# Editing an antibody against a Streptomyces cupin domain protein

Our target is a cupin domain protein from an unclassified Streptomyces.

Target sequence: MRGIRLALLCLAAAAATAPSAATAPSAATATPGHGVSAVELAAGVSRQGIRASLDERAEVTVREVTIAPGGATGWHYHRGPLLVVVKSGFLTEYVYDAKRNRCRLVANSRGQSFVEPHGPENVHIGLNRGARPVVLYASYILPVGSALAIDAPAPPRTARDCPRV

Starting antibody Fv, each chain numbered sequentially: VH: EVQLQQSGPELVKPGASVKMSCKASGYTFTDHRMHWVKQKPGQGLEWIGFITLSSGNAKYNEKFKGKATLTSDKSSSTAYMELSSLTSKDSAVYYCAREKWSSPNLKYWGQGTTLTVSS VL: DVLMTQTPLSLPVSLGDQASISCRSSQSLQDKFGVNFLEWYLQKPGQSPKLLIYKASNRASGVPDRFSGSGSGTDFTLKISRVEAEDLGVYYCFQSLQLPRTFGGGTKLEIK

Predicted complex (target, then binder):
């Protein structure tokens, strides 16, 4: 699919007879902000380029998610993409590939970011196999009114490389 | 086991307000949506709205906007519903029900709070 | 709003009979991935509703296999293959795709 860029050639016919200006704007001077404060919640770098889109009205929900040592999310999928930052710990994720009847392992640790693909063909489980909590900041980009996740069956017992939970 | 304990029955006069509670226990996550459902005597179920306990963000059925106000206290895992400007039409049993973080279905239900608005 | 219409309103049965309850919605309950966000609940007298079926056909944990759900889009059916006394009560369909969430009007399953 190709995005259509609207290139509008704007020819501004400026016929302003301005009075002589004694002052030029200072283009090098920044406009200072005031009354603004901010705290960085988490930051991460992705291994690949980031692309996340939803072609309908979305509800964007940001969550801090904690997975205790030995914890697991259960098998699920989402109705839209997630943008995730790992704030601390080591997240082990298995994604079921139904065409190959096999899971693949994806690992992300503190300082990493990723997009979680969505839809029922992208069933996955998140695990904490470490001794410390995993803390994530996740942006859920979902159709309005969606549950944040949708339960899915575990992969078939015949599936290769899938975790037992 | 997840349990939802609702506050006791209320008998109130028309024009008053009432605030009822729903306390969740038996699990370690506070990150879920609490739904509220109305049932008039001998009648069916009507969805009021939900609130996310961790953030206090609420969604309402338009029919109940201005009538119901949903709030939460995440430190006590308690959701609240306030009903204002009460009339006899508000007499009903009110249920809370919990959505799992991984499912939109309402797996866990409170026992219900009976509201009687006597004229 | 999504209107949910259940039929019949009352369903008298003998124990051991098969029962069938219909739910129709005014809009499709199927999302762009083909998943149907239709649930069935049972409310026994004096009790809170309990989840029976989710995603149109999946039985909730602890629900006997005599309960089955089927259908897609706008037409859904709950079947009970052999009615037992514990199955009596009011059955509600519920859609969880759109806001506001909406219930059907209910179907009372009762002994003849």
């Amino acid at each position: 699919m190709r995005g259509i860029r609207l290139a509008l050639l704007c020819l501004a016919a400026a016929a302003a007879t301005a009075p002589s200006a004694a002052t030029a704007p200072s283009a090098a001077t920044a406009t200072p902000g005031h009354g603004v404060s901010a705290v960085e919640l988490a930051a991460g770098v992705s291994r690949q380029g980031i692309r996340a889109s939803l072609d309908e009205r979305a509800e964007v929900t940001v969550r801090e998610v904690t997975i205790a040592p030995g914890g697991a999310t259960g098998w699920h999928y989402h109705r839209g993409p997630l943008l995730v930052v790992v704030k601390s710990g080591f997240l082990t994720e298995y994604v079921y590939d139904a065409k190959r009847n096999r899971c693949r392992l994806v690992a992300n640790s503190r300082g990493q970011s990723f997009v979680e693909p969505h839809g029922p063909e992208n069933v996955h489980i998140g695990l904490n196999r470490g001794a410390r909590p995993v803390v994530l900041y996740a942006s859920y980009i979902l159709p309005v009114g969606s549950a944040l996740a949708i339960d899915a069956p575990a992969p078939p017992r015949t599936a290769r490389d899938c975790p037992r939970v | 086991e997840v349990q939802l304990q609702q506050s006791g029955p209320e008998l109130v006069k028309p024009g008053a307000s009432v605030k009822m509670s729903c306390k969740a226990s038996g699990y370690t996550f506070t990150d879920h949506r609490m739904h509220w459902v109305k049932q008039k005597p001998g009648q069916g179920l009507e969805w009021i709205g939900f609130i996310t306990l961790s953030s206090g963000n609420a969604k309402y059925n338009e029919k109940f906007k201005g009538k119901a106000t949903l709030t939460s206290d995440k430190s006590s895992s308690t959701a609240y519903m306030e009903l204002s400007s009460l009339t006899s039409k508000d007499s009903a049993v009110y249920y809370c029900a919990r959505e799992k973080w991984s499912s939109p279905n309402l797996k866990y239900w409170g026992q219900g709070t009976t509201l009687t608005v006597s004229s | 709003d999504v209107l949910m219409t259940q039929t019949p309103l009352s369903l008298p049965v003998s124990l051991g009979d098969q029962a069938s309850i219909s739910c129709r919605s005014s809009q499709s309950l199927q999302d762009k991935f083909g998943v149907n966000f239709l649930e069935w609940y049972l409310q026994k007298p004096g009790q809170s509703p309990k989840l029976l079926i989710y995603k149109a056909s999946n039985r909730a944990s602890g629900v006997p296999d005599r309960f089955s759900g089927s259908g897609s889009g706008t037409d859904f059916t709950l079947k009970i293959s052999r009615v037992e006394a514990e199955d009596l009560g009011v059955y509600y369909c519920f859609q969880s795709l759109q806001l506001p969430r909406t219930f059907g009007g209910g179907t009372k399953l009762e002994i003849k």

Every structure and outcome you will meet comes from a prediction model, and nothing has been measured at the bench.

## 1. Heavy R33L + W101Y

We begin with heavy Arg33 in CDR-H1, which hydrogen-bonds to the backbone of target Ser146, and heavy Trp101 in CDR-H3, which rests against target Thr73. With R33L + W101Y, the binder is predicted to hold the target less firmly. The leucine finds no lasting partner, the tyrosine only grazes Thr73, and nearby bonds to target Ala149 and Asp151 disappear. CDR-H3 may have loosened, though either edit could be responsible.

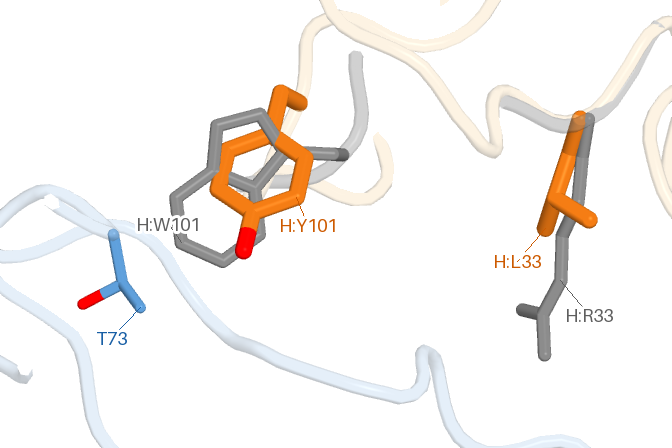
Heavy W101Y + R33L near target Thr73, with the old binder overlaid on the new pose, old side chains gray, new ones orange and target residues blue. Each close-up shows one of several predicted models, with close polar atoms joined by dashes; a bond that most other predictions lack is treated as absent in the text.

## 2. Heavy P104A

Heavy Pro104, further along CDR-H3, lies against target Ala147 and Ile150. All told, the P104A mutant is predicted to bind no differently. Alanine just brushes those residues and target Ala149, so the proline ring looks dispensable. We keep the baseline.

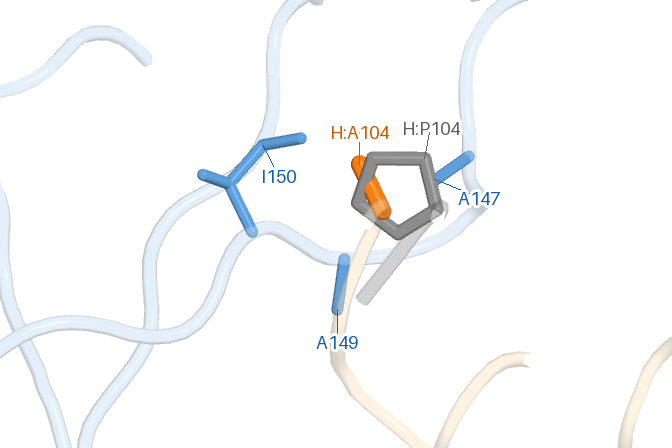
Heavy P104A beside target Ala147, Ala149 and Ile150.

## 3. Heavy F29S

Heavy Phe29, in CDR-H1, makes only glancing contact with target Thr66. F29S, compared with the baseline, is predicted to enhance affinity, and we carry it forward. The serine has no steady contact of its own. But look at heavy Trp101: it leaves target Thr73 and forms backbone hydrogen bonds with target Leu148 and Ala149. The benefit is probably indirect, with the loops settling differently once the bulky ring is gone.

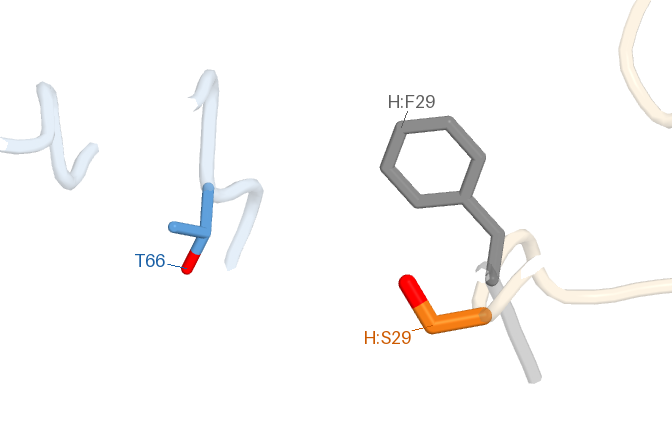
Heavy F29S with target Thr66.

## 4. Heavy S103E + light F37I

Heavy Ser103 bonds backbone to backbone with target Ala149, while light Phe37 in CDR-L1 leans on target Arg79 and Ile150. Due to S103E + F37I, the predicted interaction is severely undermined. The complex cannot be placed reliably, so we have no new contacts to read. Glutamate might crowd the site near target Asp151, or the lost aromatic ring might matter, but both are guesses.

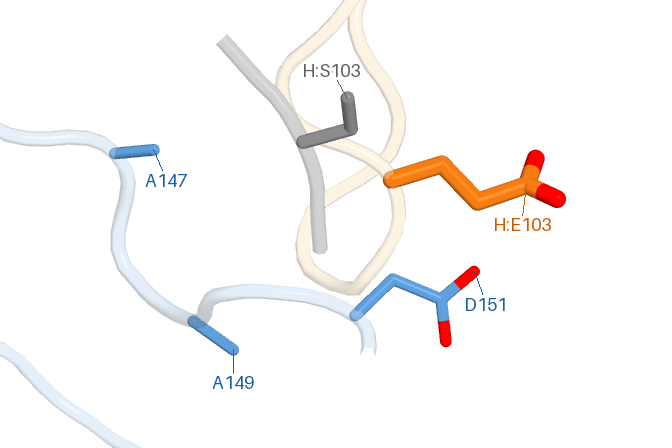
Heavy S103E with target Ala147, Ala149 and Asp151.

## 5. Heavy R33K + light F37Y

Next come conservative edits at heavy Arg33, bonded to the backbone of target Ser146, and light Phe37, against target Arg79 and Ile150. It seems from the prediction that this mutant binds far less strongly than the baseline. Lysine merely skims target Ser146 and Ala147, and tyrosine keeps Ile150 but loses Arg79. Perhaps the added hydroxyl fits poorly, though we cannot separate the edits.

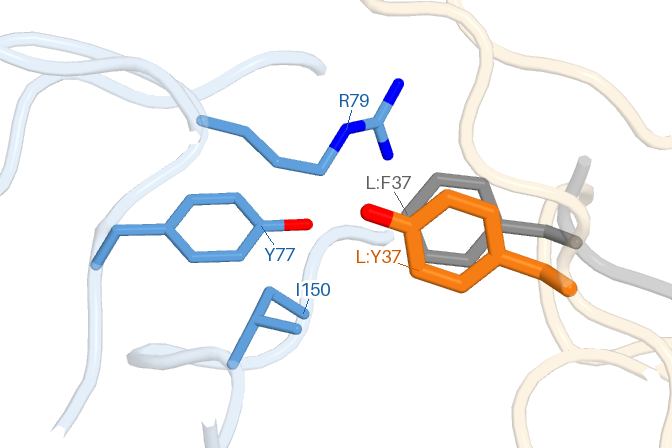
Light F37Y with target Tyr77, Arg79 and Ile150.

## 6. Heavy W101V + S102I

Heavy Trp101 now sits against target His76 and Ala149, its backbone bonded to target Leu148 and Ala149. Heavy Ser102 hydrogen-bonds to target Asp151. With W101V + S102I, the binder is expected to hold the target less firmly. Valine loses touch, and isoleucine takes over the contact with His76 and Ala149 without those hydrogen bonds. Nonpolar contact alone is apparently a poor replacement.

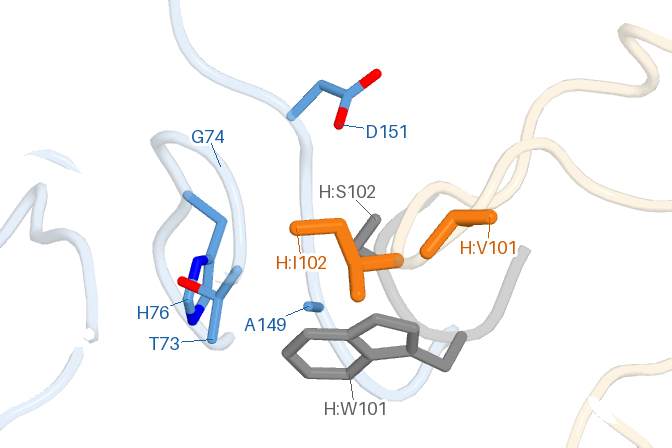
Heavy W101V + S102I with target Thr73, Gly74, His76, Ala149 and Asp151, the old binder overlaid on the new pose.

## 7. Light F33Q

Light Phe33, in CDR-L1, covers target Arg79, His118, Gly119 and Pro120. All told, the F33Q mutant is predicted to bind more weakly. Glutamine keeps most of that patch but loses His118, and new contacts from its neighbours do not compensate. A flat aromatic face likely suits this surface better than a flexible amide.

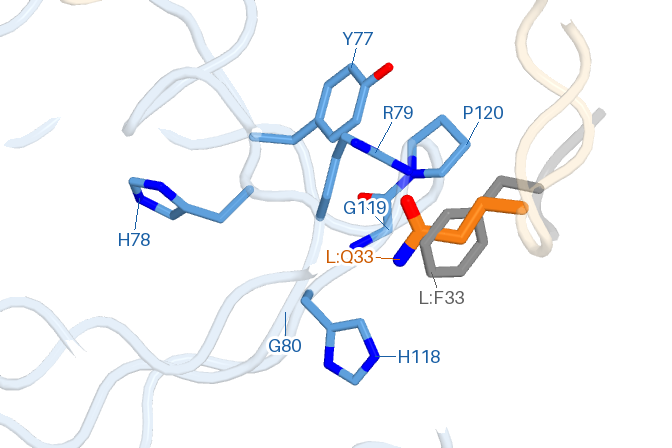
Light F33Q with target Tyr77 through Gly80 and His118 through Pro120.

## 8. Heavy T28D

Heavy Thr28, in CDR-H1, has no lasting contact with the target. T28D, compared with the baseline, is predicted to preserve affinity. Heavy Trp101 regains target Thr73, but the aspartate itself finds no partner, which is probably why its charge matters so little. The baseline stays.

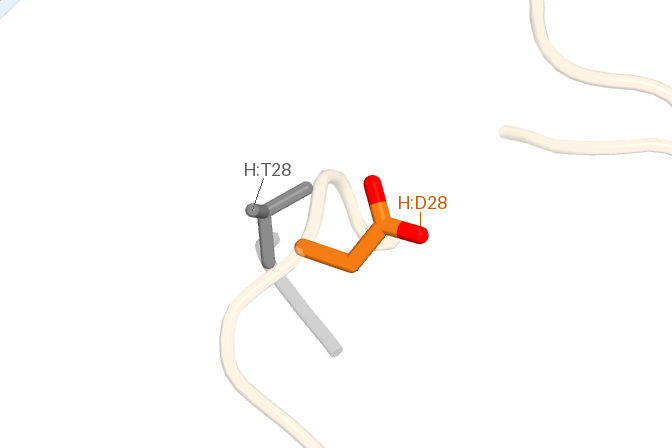
Heavy T28D, with no target residue close enough to draw.

## 9. Heavy E99Q + S103G

Both edits fall in CDR-H3, where heavy Glu99 grazes target Ala147 and heavy Ser103 holds the backbone of target Ala149. Due to E99Q + S103G, the modelled interaction is reinforced, giving us a new baseline. The new residues keep those same contacts. Heavy Ser102 settles against Ala149 but loses its backbone bond to target Asp151, and heavy Pro104 leaves target Ile150. Removing a charge or freeing the loop could help, but the contacts do not tell us which.

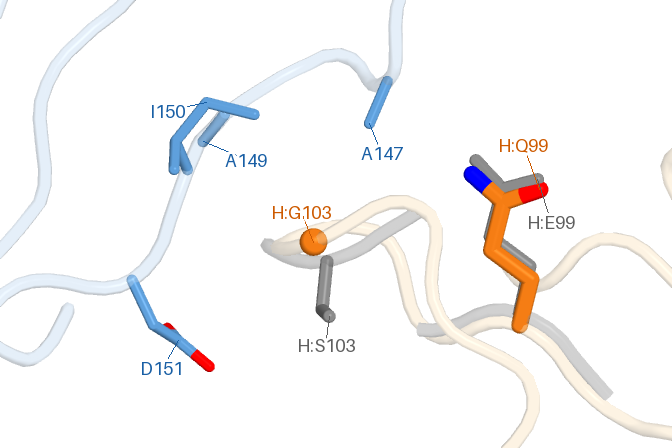
Heavy S103G + E99Q with target Ala147, Ala149, Ile150 and Asp151.

## 10. Heavy R33L

Now we edit heavy Arg33 alone, still bonded to the backbone of target Ser146. It seems that the R33L mutant binds about as strongly as the baseline in the model, so we leave it aside. Leucine makes no steady contact, which suggests that the hydrogen bond is expendable. That casts suspicion on heavy W101Y in our first mutant, although the baseline has since changed.

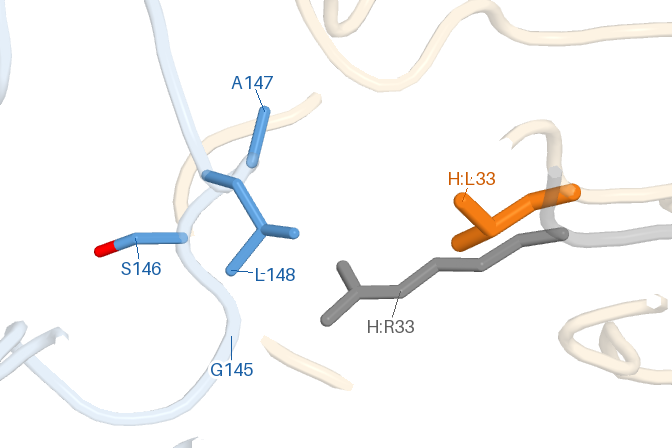
Heavy R33L with target Gly145, Ser146, Ala147 and Leu148.

## 11. Heavy K59R

Heavy Lys59, in CDR-H2, forms a salt bridge with target Glu59. With K59R, the binder is predicted to hold the target just as firmly. Arginine makes the same bridge, so either positive side chain appears to serve. We stay with lysine.

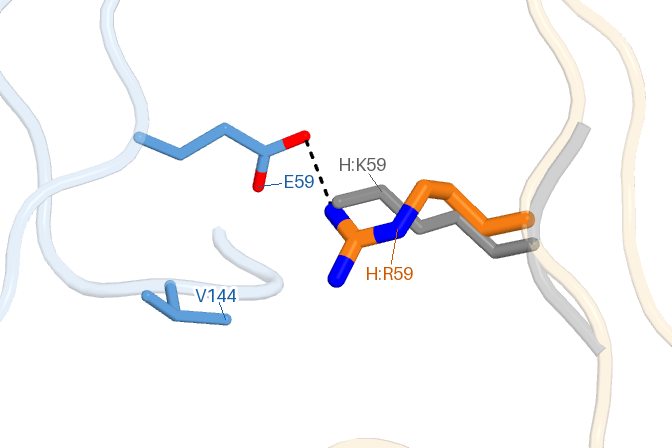
Heavy K59R with target Glu59 and Val144.

## 12. Light L97S

Light Leu97, in CDR-L3, only brushes target Arg79 and Val144. All told, the L97S mutant is expected to bind more weakly. Serine still grazes Arg79 but misses Val144, and light Asp31 no longer nestles against Arg79. The leucine may be supporting its neighbours more than its own faint contacts suggest.

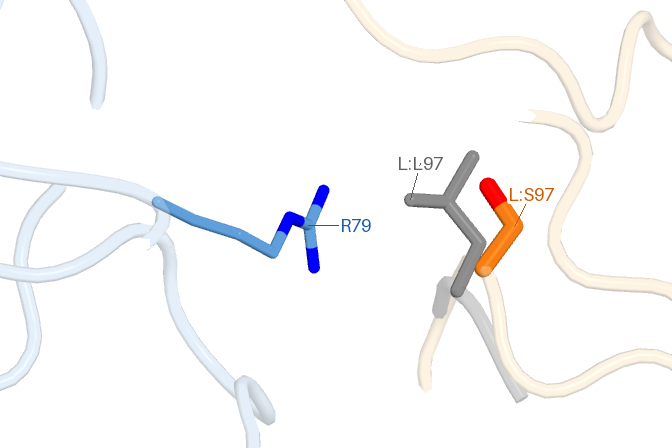
Light L97S with target Arg79.

## 13. Heavy R33I + G103R

Here heavy Arg33 bonds to the backbone of target Ser146, and heavy Gly103 to that of target Ala149. R33I + G103R, compared with the baseline, is predicted to reduce affinity sharply. Isoleucine makes no steady contact. The new arginine forms a salt bridge with target Asp151, but the Ala149 bond goes, as does heavy Lys100's own bridge to Asp151. Since leucine is tolerated at heavy 33, crowding at heavy 103 is the likelier cause.

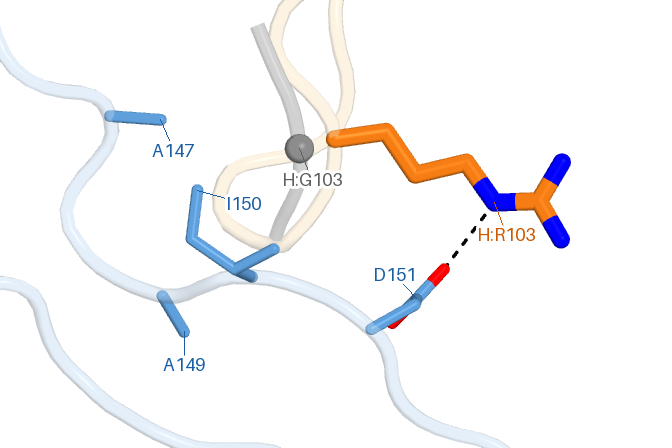
Heavy G103R with target Ala147, Ala149, Ile150 and Asp151.

## 14. Heavy S102R + light D31S

Heavy Ser102 touches target Ala149 and hydrogen-bonds to target Asp151, while light Asp31 in CDR-L1 forms a salt bridge with target Arg79. Due to S102R + D31S, the computed interaction is badly undermined. The arginine reaches Asp151 and the backbone of target Thr73, but heavy Trp101 loses target His76 and its backbone bonds. The new serine hardly reaches Arg79. Either the disturbed loop or the missing light-chain bridge could explain the drop.

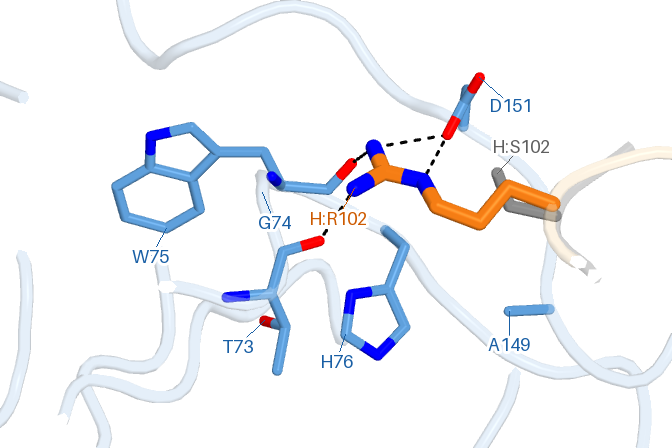
Heavy S102R with target Thr73 through His76, Ala149 and Asp151.

## 15. Light L99A

Light Leu99, in CDR-L3, rests on target Gly145. It seems from the model that the L99A mutant binds less strongly than the baseline. Alanine falls out of contact, light Arg101 loses its bond to the Gly145 backbone, and heavy Trp101 loses its bond to target Leu148. Nonpolar bulk here probably steadies this target loop.

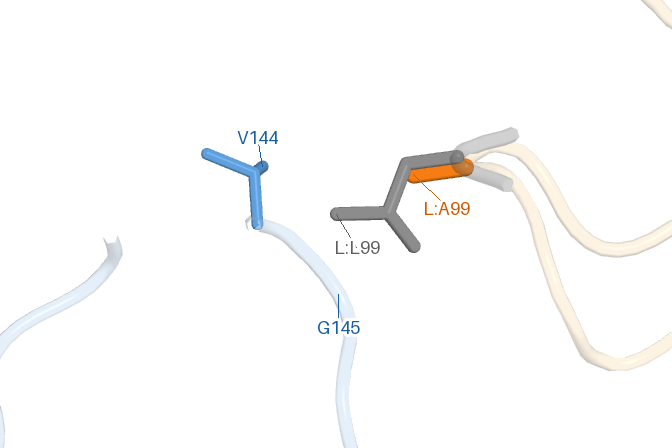
Light L99A with target Val144 and Gly145.

## 16. Heavy G103S + light K55L

Heavy Gly103 bonds to the backbone of target Ala149. Light Lys55, in CDR-L2, lies against target Ile150 and bonds to the backbone of target Asp151. With G103S + K55L, the binder is predicted to hold the target more firmly, and this becomes the baseline. The restored serine keeps the Ala149 bond, while leucine only skims Ile150. Heavy Ser102 recovers its backbone bond to Asp151, and heavy Pro104 trades target Ala147 for Ile150. CDR-H3 may be better seated, but neither edit can claim the credit alone.

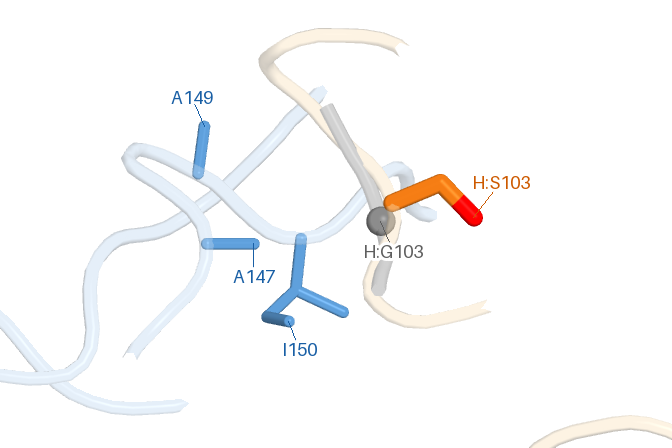
Heavy G103S with target Ala147, Ala149 and Ile150.

## 17. Light L99I

We return to light Leu99, against target Gly145. All told, the L99I mutant is predicted to bind no differently. Isoleucine keeps the contact that alanine loses, so size seems to matter more than branching. The baseline keeps its leucine.

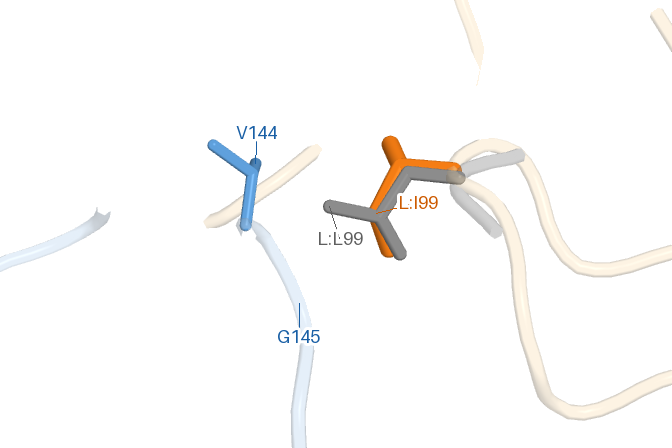
Light L99I with target Val144 and Gly145.

## What this target wants

Our best design is mutant 16, carrying heavy F29S + E99Q and light K55L, with heavy 103 back at serine. Its interface is confidently modelled, and its predicted binding is far stronger than at the start.

Final sequence: VH: EVQLQQSGPELVKPGASVKMSCKASGYTSTDHRMHWVKQKPGQGLEWIGFITLSSGNAKYNEKFKGKATLTSDKSSSTAYMELSSLTSKDSAVYYCARQKWSSPNLKYWGQGTTLTVSS VL: DVLMTQTPLSLPVSLGDQASISCRSSQSLQDKFGVNFLEWYLQKPGQSPKLLIYLASNRASGVPDRFSGSGSGTDFTLKISRVEAEDLGVYYCFQSLQLPRTFGGGTKLEIK

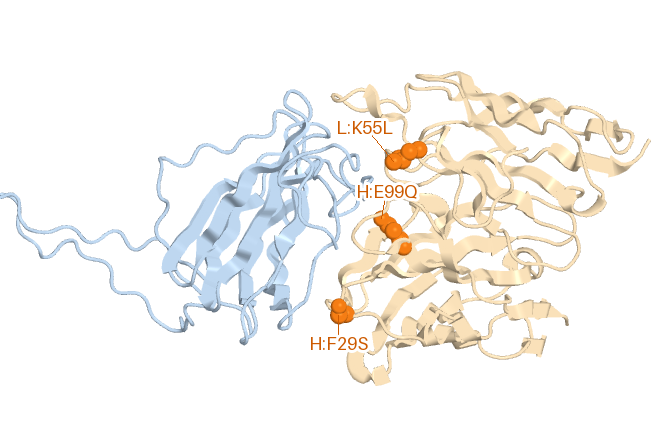
The final complex, with the target pale blue, the binder pale orange and side chains that differ from the start as orange spheres.

So what do the predictions favor? First, a CDR-H3 that pairs its backbone with the target loop from Leu148 to Asp151, with tryptophan at heavy 101, serine at heavy 102, and serine or glycine at heavy 103. Every mutant with a larger residue at 102 or 103 fares worse, even with a new salt bridge, though each also carries another edit.

Second, they favor nonpolar cover from the light chain: phenylalanine at light 33 and probably 37 around target Arg79, leucine at light 97, and leucine or isoleucine at light 99 against target Gly145. Avoid shrinking these or making them polar.

Third, the best model keeps complementary charges: heavy Asp31 with target Arg63, heavy Lys59 with target Glu59, heavy Lys100 with target Asp151, and light Asp31 with target Arg79. None is removed by a single edit here, so their individual worth is uncertain.

Heavy 28, 33 and 104 each tolerate a change. And notice that the residues we keep, serine at heavy 29, glutamine at heavy 99 and leucine at light 55, hardly touch the target. The predictions favor preserving the central contacts and adjusting the residues around them.